Target: cell division protein BolA, from Gammaproteobacteria: METNQVETLLKDALSLDEIIVKANGSHYEVIAVGTCFDGLRRLKREQLIYGPLMDTIKDGTIHAVSIRAFTPDEWQKERKFILPQ

Starting antibody Fv, HC then LC, with residues numbered sequentially along each chain: VH: EVQLQESGPSLVKPSQTLSLTCSVTGDDILYGKWSWIRKFPGNKLEYMGYIAAGDSNYYHPSLKSRISITRDTSKNQYYLQLNSVTTEDTATYYCARSPLEYWGQGTSVTVSS VL: DIVLTQSPATLSVTPGDSVSLSCRASQSIDLNLHWYQQKSHESPRLLIKYGNLRASGIPSRFSGSGSGTDFTLSINSVETEDFGMYFCQQSKSNLRTFGGGTKLEIK

Predicted starting complex, target first:
């Protein structure tokens, strides 16, 4: 599954301001930014991203996903420490 | 499982307002994008718009002046309101969650005097 | 508006045949193309999402290919339950648009 397909799928399912997906071997890393995460604890944010990916995880297309979800305000503070070079 | 079901009148007179309800179970409509689509006689499908978290709405440009999509998160329902209908609005109306994988059964609406 | 043109309008086939349905976009939509089946008096059923990803519960005889402007839905060994209408739909823009459909019917 290509990383841009994952990005598009998540953008279709959620109101996201920004999405970054990287594949690192058998792991997919997802950074998602959106106001839909405001007031939500980490576990709930992860569930919102995991839900749309469930079918592809169940059928083995995606093996592992690590999720970092930020509000726009949180992302404003964190992006310079997290962005890939 | 996510289930959507449309409800509302099957007959509306020209110039009146069409009002439809989508009842959702198995997911929280506070999150995600929730759409209305219609199918005209002759099998032509038209995407009408969506409502999403916050005030993020989208409406088809040709409908923008007379369409409203709203929600009530306490009832887990979202709504279509289409003003000033004509016979050209006769269609089967569907609610669906984006990406359009979960659809309601559809409700047939006829606009006729 | 992004216009999707499906061809042919009708395919008449015998069960067991393999077929390909075409969808062409008026501009590049990358991989933002989805395929639906709709039988009489039923809601659309998602078959293929994002160009080539099979939706949950869809048999492996259905496959999607293509990117940009030219897309194909392939059905390997058509079964009697496969007859009906097939639509493509793009999600590149907020103004989602659908193709006019291809009717798959028994010969």

All the effects described here are computed, not measured: they come from predicted structures, judged at the binding interface.

## Variant 1: HC G32Y

The first mutation is G32Y in CDR-H1 of the HC, and its predicted affinity is higher than that of the starting design. G32 has no side chain to offer and sits only marginally close to A13 and L14 of the target. Y32 packs against target residues A13, L14, L48 and P52, and its side chain hydrogen-bonds to the backbone of L48. The likely reason is that a large aromatic ring with a polar end suits a mostly nonpolar patch that also has backbone to bond with. There is a cost elsewhere, as HC P99 and LC Y50 both lose their packing on target D12, but the balance is favorable. Y32 is carried forward, and this is now the current lead.

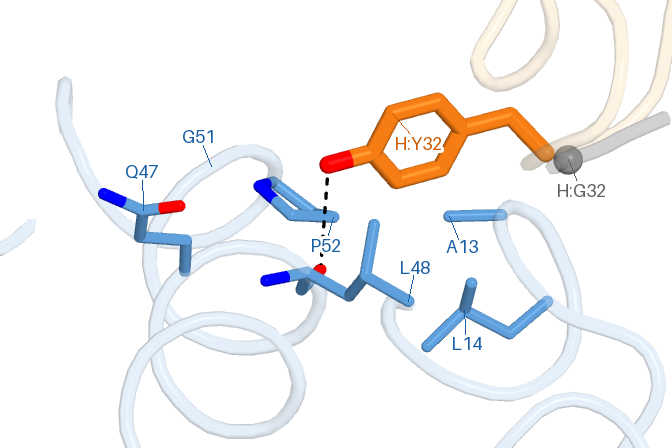
HC G32Y, with the old side chain in gray, the new one in orange and target residues including A13, L14, L48 and P52 in blue. These views use one predicted model apiece and draw its polar contacts as dashes; the description keeps to bonds found in a majority of the models.

## Variant 2: HC K33R with LC L53I

This variant pairs K33R in CDR-H1 of the HC with L53I in CDR-L2 of the LC. Together they are expected to hurt binding, so the current lead stays as it is. K33 hydrogen-bonds through its side chain to the backbone of target K11, and packs on D12 and A13. R33 keeps the bond to K11 and adds one to the backbone of L14, but it gives up the packing on D12 and A13 for packing on L14. On the LC, residue 53 packs on target M1 before and after. The changed contacts point towards R33, perhaps because the bulkier arginine fits less well here, but the two mutations are not separated.

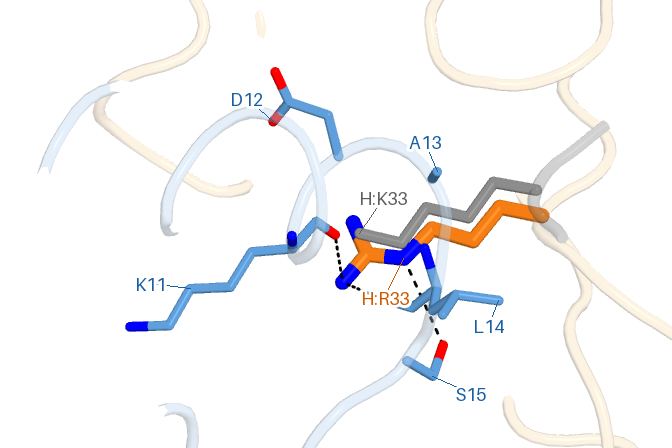
HC K33R, shown with target residues K11, D12, A13, L14 and S15.

## Variant 3: HC S98R

S98R, in CDR-H3 of the HC, is computed to be favorable. S98 hardly reaches target D12 and A13. R98 packs on D12, forms a salt bridge with it, and also hydrogen-bonds to its backbone. Opposite charges probably account for much of the gain: D12 is acidic, and a short neutral serine cannot pair with it. The mutation is kept, so the current lead now has Y32 and R98.

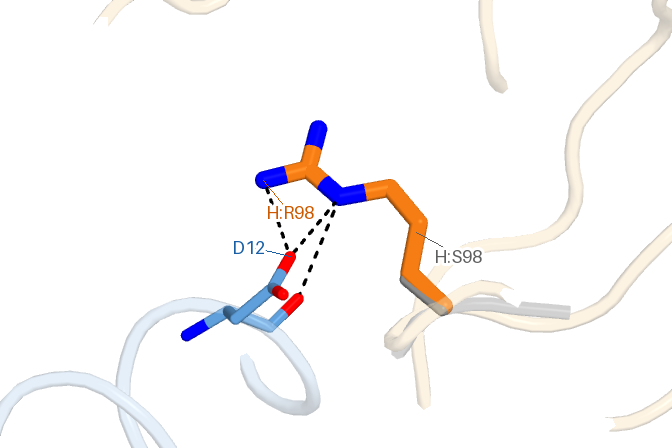
HC S98R, shown beside target D12.

## Variant 4: HC Y32V

Y32V returns to the CDR-H1 position changed in the first variant, and predicted affinity is lower than the current lead's. The tyrosine's packing on target A13, L14, L48 and P52 shrinks to L14 alone, and the hydrogen bond to the backbone of L48 disappears. HC P99 also stops packing on A13. LC K49 picks up a hydrogen bond to target T56, which does not make up the difference. Valine is nonpolar like much of this patch, but it is probably too small to cover it. Y32 stays.

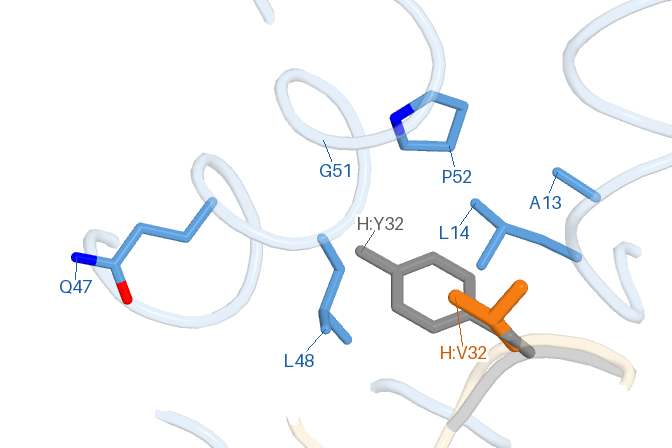
HC Y32V, shown with target residues including A13, L14, L48 and P52.

## Variant 5: HC Y32L with HC S56I

Here Y32L in CDR-H1 comes with S56I in CDR-H2, both on the HC. The pair is expected to hurt, and the current lead is unchanged. L32 holds on to target A13 and L14 but loses L48, P52 and the hydrogen bond to the L48 backbone. Residue 56 has no steady contact with the target as either serine or isoleucine. The lost contacts are therefore at position 32, where leucine has neither the ring nor the polar group of tyrosine, though a contribution from S56I cannot be excluded.

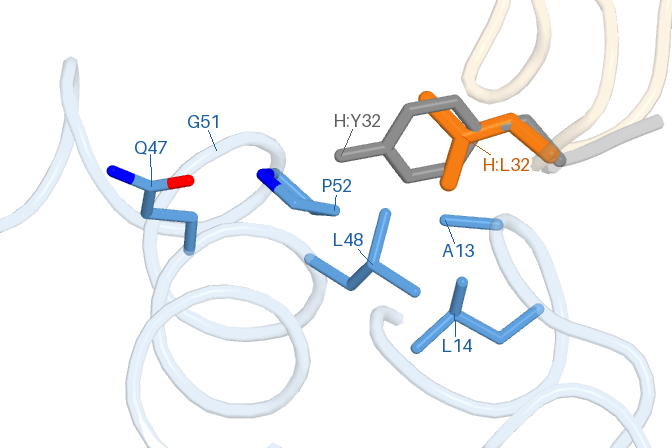
HC Y32L, shown with target residues including A13, L14, L48 and P52.

## Variant 6: HC R98K

R98K swaps one positive charge for another in CDR-H3, and it is computed to be unfavorable. R98 has a salt bridge, packing and a backbone-directed hydrogen bond, all on target D12. K98 is left with only marginal contact to D12 and A13, and the salt bridge is gone. The right charge does not seem to be enough here; arginine's larger, flatter charged group may simply have more to engage D12 with. R98 remains in the current lead.

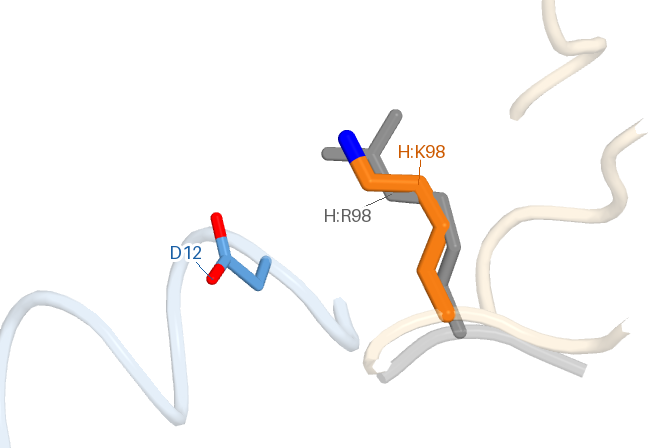
HC R98K, shown beside target D12.

## Variant 7: HC R98Y with LC R96N

This variant combines R98Y in CDR-H3 of the HC with R96N in CDR-L3 of the LC. Predicted affinity is much lower, and neither mutation is kept. Both arginines form salt bridges with target D12 in the current lead, and both bridges vanish. Y98 still packs on D12, while N96 has no steady contact. The damage spreads: HC Y32 loses its packing on A13 and its bond to the L48 backbone, and HC P99 lets go of A13. Removing two positive charges near an acidic residue is a plausible cause, but this result cannot say how much each one matters.

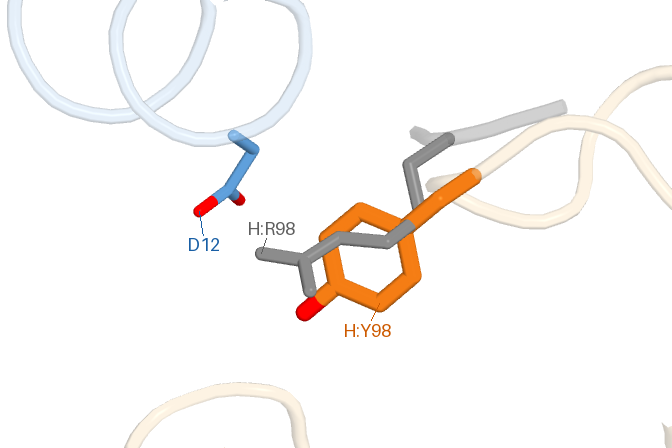
HC R98Y, shown beside target D12.

## Variant 8: HC Y32S

With Y32S in CDR-H1, predicted affinity is lower again. S32 only grazes target A13 and L14, so the packing on L48 and P52 and the hydrogen bond to the L48 backbone are all lost. Two neighbors suffer as well: HC Y31 no longer packs on target K44, and HC R98 loses its hydrogen bond to the backbone of D12. Serine is polar, but likely too short to replace what the tyrosine does. The current lead keeps Y32.

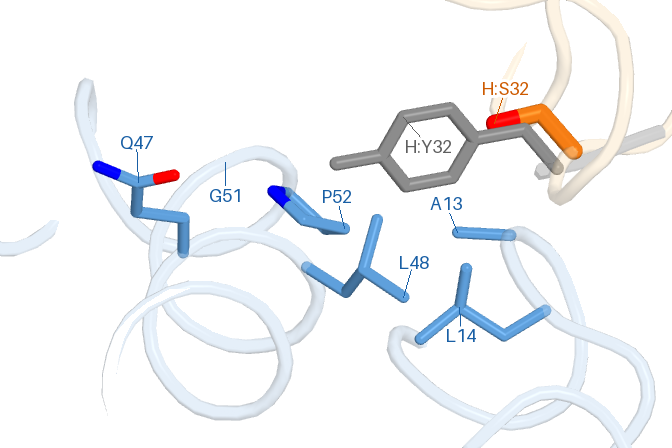
HC Y32S, shown with target residues including A13, L14, L48 and P52.

## Variant 9: HC G54R with LC L31V

G54R in CDR-H2 of the HC is tested together with L31V in CDR-L1 of the LC, and the pair is expected to help. G54 has no steady contact with the target, whereas R54 packs on T35 and D38. V31 packs on target Q5, which L31 hardly touches. Nearby, HC D55 gains packing on and a hydrogen bond to S15, and LC N32 packs on T8; HC K33 loses its backbone-to-backbone bond with A13. A positive side chain near acidic D38 makes sense on charge grounds, but the gain belongs to the pair. Both mutations join the current lead.

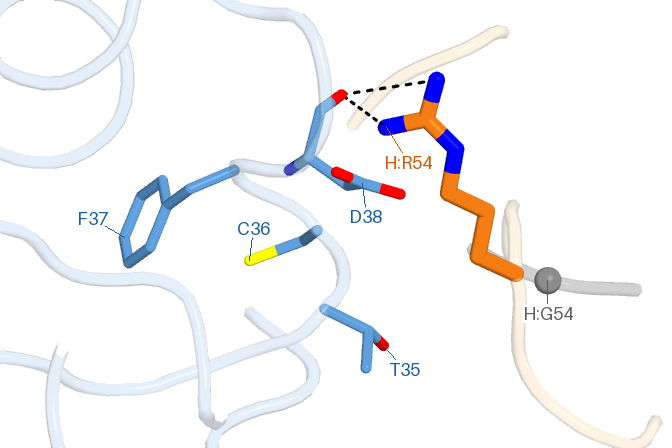
HC G54R, shown with target residues T35, C36, F37 and D38.

## Variant 10: HC K33S

K33S tests the CDR-H1 lysine by itself, and the mutation is computed to be strongly unfavorable. K33 hydrogen-bonds to the backbone of target K11 and packs on L14 and S15. S33 barely meets A13 and S15. The effects reach further, with HC Y32 losing its packing on A13 and its bond to the L48 backbone, and HC R54 losing its packing on D38. A long side chain appears to be needed to reach this part of the target, and serine is short. K33 stays.

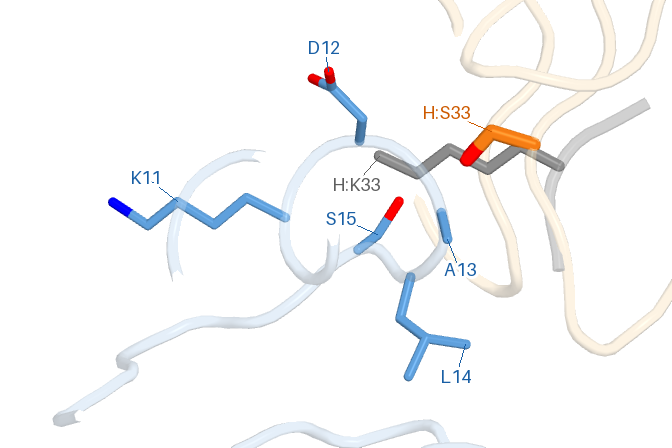
HC K33S, shown with target residues K11, D12, A13, L14 and S15.

## Variant 11: HC Y32N

Y32N puts another polar residue at position 32 of CDR-H1, and it is expected to hurt. N32 makes only slight contact with target A13 and P52, and the hydrogen bond to the L48 backbone is lost. HC Y31 also drops its packing on L40, while HC K33 loses both its bond to the K11 backbone and its packing on S15. R54 gains packing on C36, without rescuing the result. Asparagine can hydrogen-bond, but it lacks the aromatic surface that this patch seems to favor. The current lead does not change.

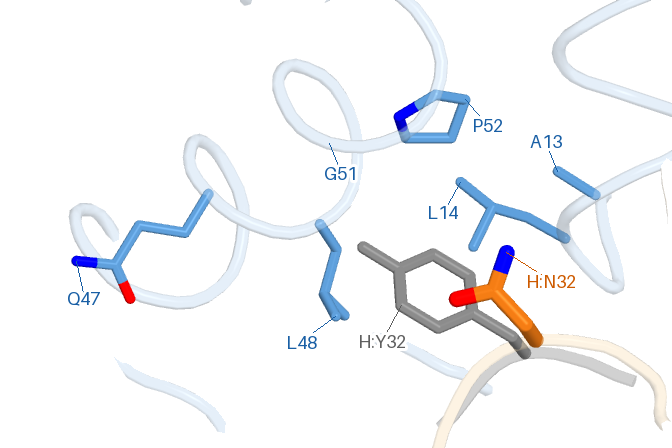
HC Y32N, shown with target residues including A13, L14, L48 and P52.

## Variant 12: LC I29V

I29V, in CDR-L1 of the LC, leaves predicted affinity about the same. Neither isoleucine nor valine has a steady contact with the target, and the two are similar in size and polarity, so a flat result is unsurprising. HC K33 loses its hydrogen bond to the backbone of K11 in this model, yet the overall prediction hardly moves. The mutation is not carried forward.

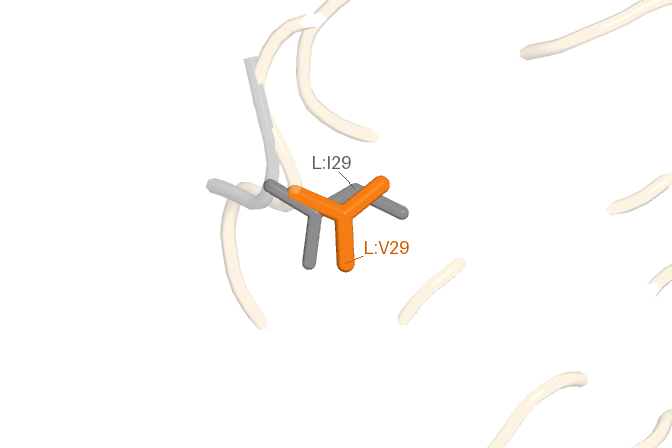
LC I29V, with no target residue close enough to be drawn.

## Variant 13: HC S56R with LC I29V

I29V returns, now alongside S56R in CDR-H2 of the HC. Predicted affinity is again roughly level with the current lead, which stays in place. R56 finds no steady contact with the target, just like S56, and position 29 is also out of reach. An added positive charge probably does little when it has no partner within range.

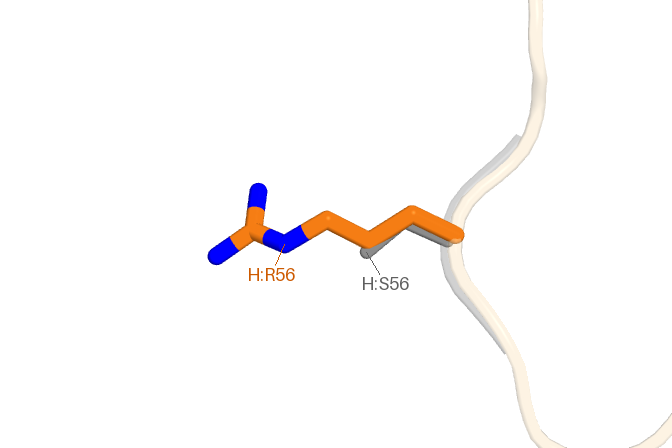
HC S56R, with no target residue close enough to be drawn.

## Variant 14: LC S93N with LC R96L

Both mutations here are in CDR-L3 of the LC: S93N and R96L. Predicted affinity is higher, and both are kept. The contacts do not readily explain why. R96 gives up its salt bridge with target D12, L96 has no steady contact in its place, and residue 93 touches nothing before or after. Elsewhere, HC K33 gains packing on D12 and A13, and HC A53 packs on C36, while HC R54 loses packing on D38 and HC D55 loses S15. One possibility is that the R96 charge is dispensable while HC R98 still pairs with D12. Which of the two mutations helps remains open.

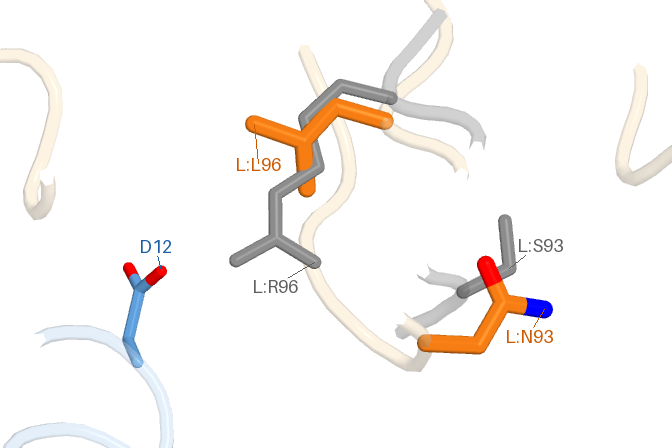
LC S93N and R96L, shown with target D12.

## Variant 15: LC V31P with LC L53V

V31P in CDR-L1 and L53V in CDR-L2, both on the LC, together make little difference to predicted affinity. P31 packs on target Q5, which V31 only brushes. V53 keeps M1 but loses Q5, as expected of a smaller side chain. LC Y50 also loses its hydrogen bond to D12, while LC K49 gains one to T56. These small gains and losses may cancel out, and the current lead stands.

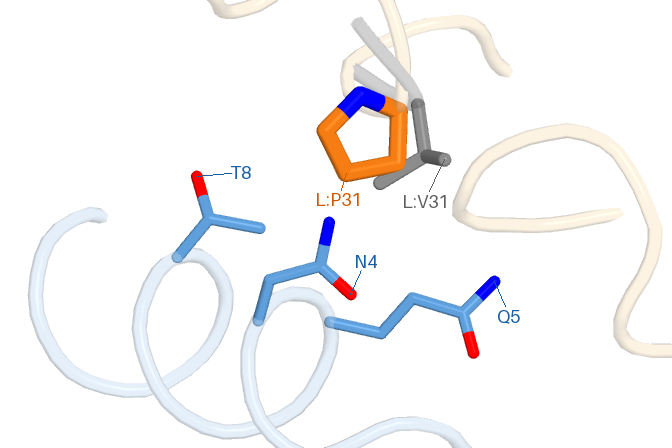
LC V31P, shown with target residues N4, Q5 and T8.

## Variant 16: HC Y31I with HC P99W

The last variant joins Y31I in CDR-H1 with P99W in CDR-H3, both on the HC. Predicted affinity is much lower, and both are dropped. Y31 packs on target L40, K44 and L48, and P99 packs on D12 and A13. With the mutations in place, the model cannot position either new side chain with confidence, so there are no reliable new contacts to interpret. Losing an aromatic at 31 and forcing a much bulkier residue in at 99 could each be harmful, but the pair does not tell them apart.

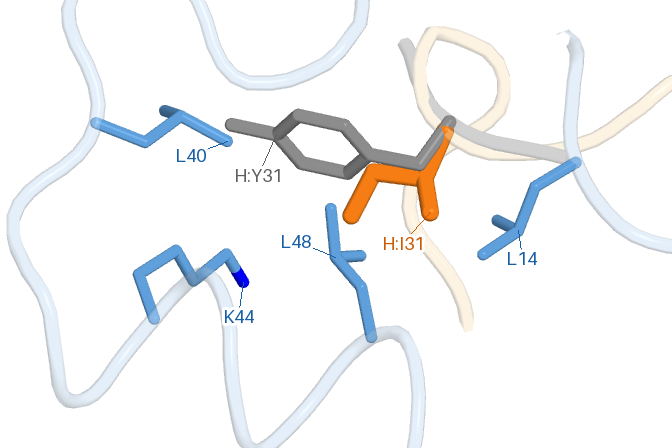
HC Y31I, shown with target residues L14, L40, K44 and L48.

## The final design

The best design is the lead from variant 14. It carries G32Y, G54R and S98R in the HC, and L31V, S93N and R96L in the LC. Its predicted affinity is much higher than the starting design's, and its interface is modelled with confidence.

Final sequence, HC then LC: VH: EVQLQESGPSLVKPSQTLSLTCSVTGDDILYYKWSWIRKFPGNKLEYMGYIAARDSNYYHPSLKSRISITRDTSKNQYYLQLNSVTTEDTATYYCARRPLEYWGQGTSVTVSS VL: DIVLTQSPATLSVTPGDSVSLSCRASQSIDVNLHWYQQKSHESPRLLIKYGNLRASGIPSRFSGSGSGTDFTLSINSVETEDFGMYFCQQSKNNLLTFGGGTKLEIK

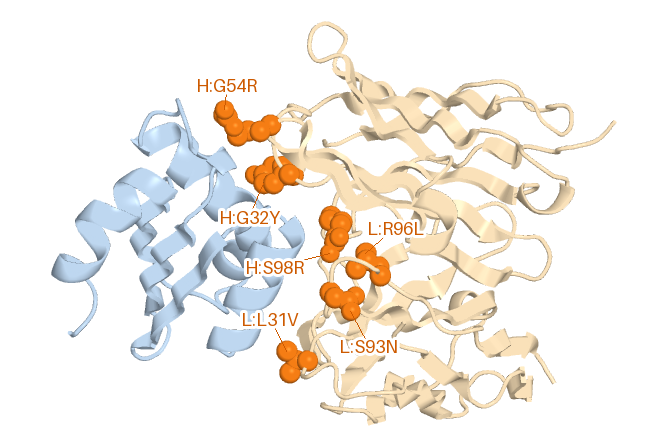
The whole final complex, with the target in pale blue, the binder in pale orange and the side chains that differ from the start as orange spheres.

## What this target wants from a binder

The predictions favor a tyrosine at HC 32 above all. It covers A13, L14, L48 and P52 and bonds to the L48 backbone. Glycine, valine, serine and asparagine are each predicted to be worse there, as is leucine when paired with S56I. Neither a nonpolar side chain nor a small polar one is enough alone.

At HC 33, keep lysine. Serine is much worse in the model, and arginine looks worse too, though only in combination with LC L53I.

At HC 98, arginine is favored for pairing with acidic D12. Serine and lysine both fall short, and tyrosine fares badly alongside LC R96N. By contrast, LC R96 seems replaceable, since R96L is part of a favorable pair.

At HC 54, arginine is promising: in the final model it packs on T35 and forms a salt bridge with D38. Its benefit is not separated from that of LC L31V.

HC Y31 and P99 are best left alone until they are tested singly. LC Y50 and N52, which hydrogen-bond around Q5, are untested but worth preserving. LC 29 and HC 56 have no steady contact with the target, so changes there are expected to matter little.

In short, the predictions favor an aromatic for the A13 to P52 patch and well-placed positive charges for D12 and D38. They warn against short side chains at HC 32, 33 and 98, and against assuming that any positive residue will do.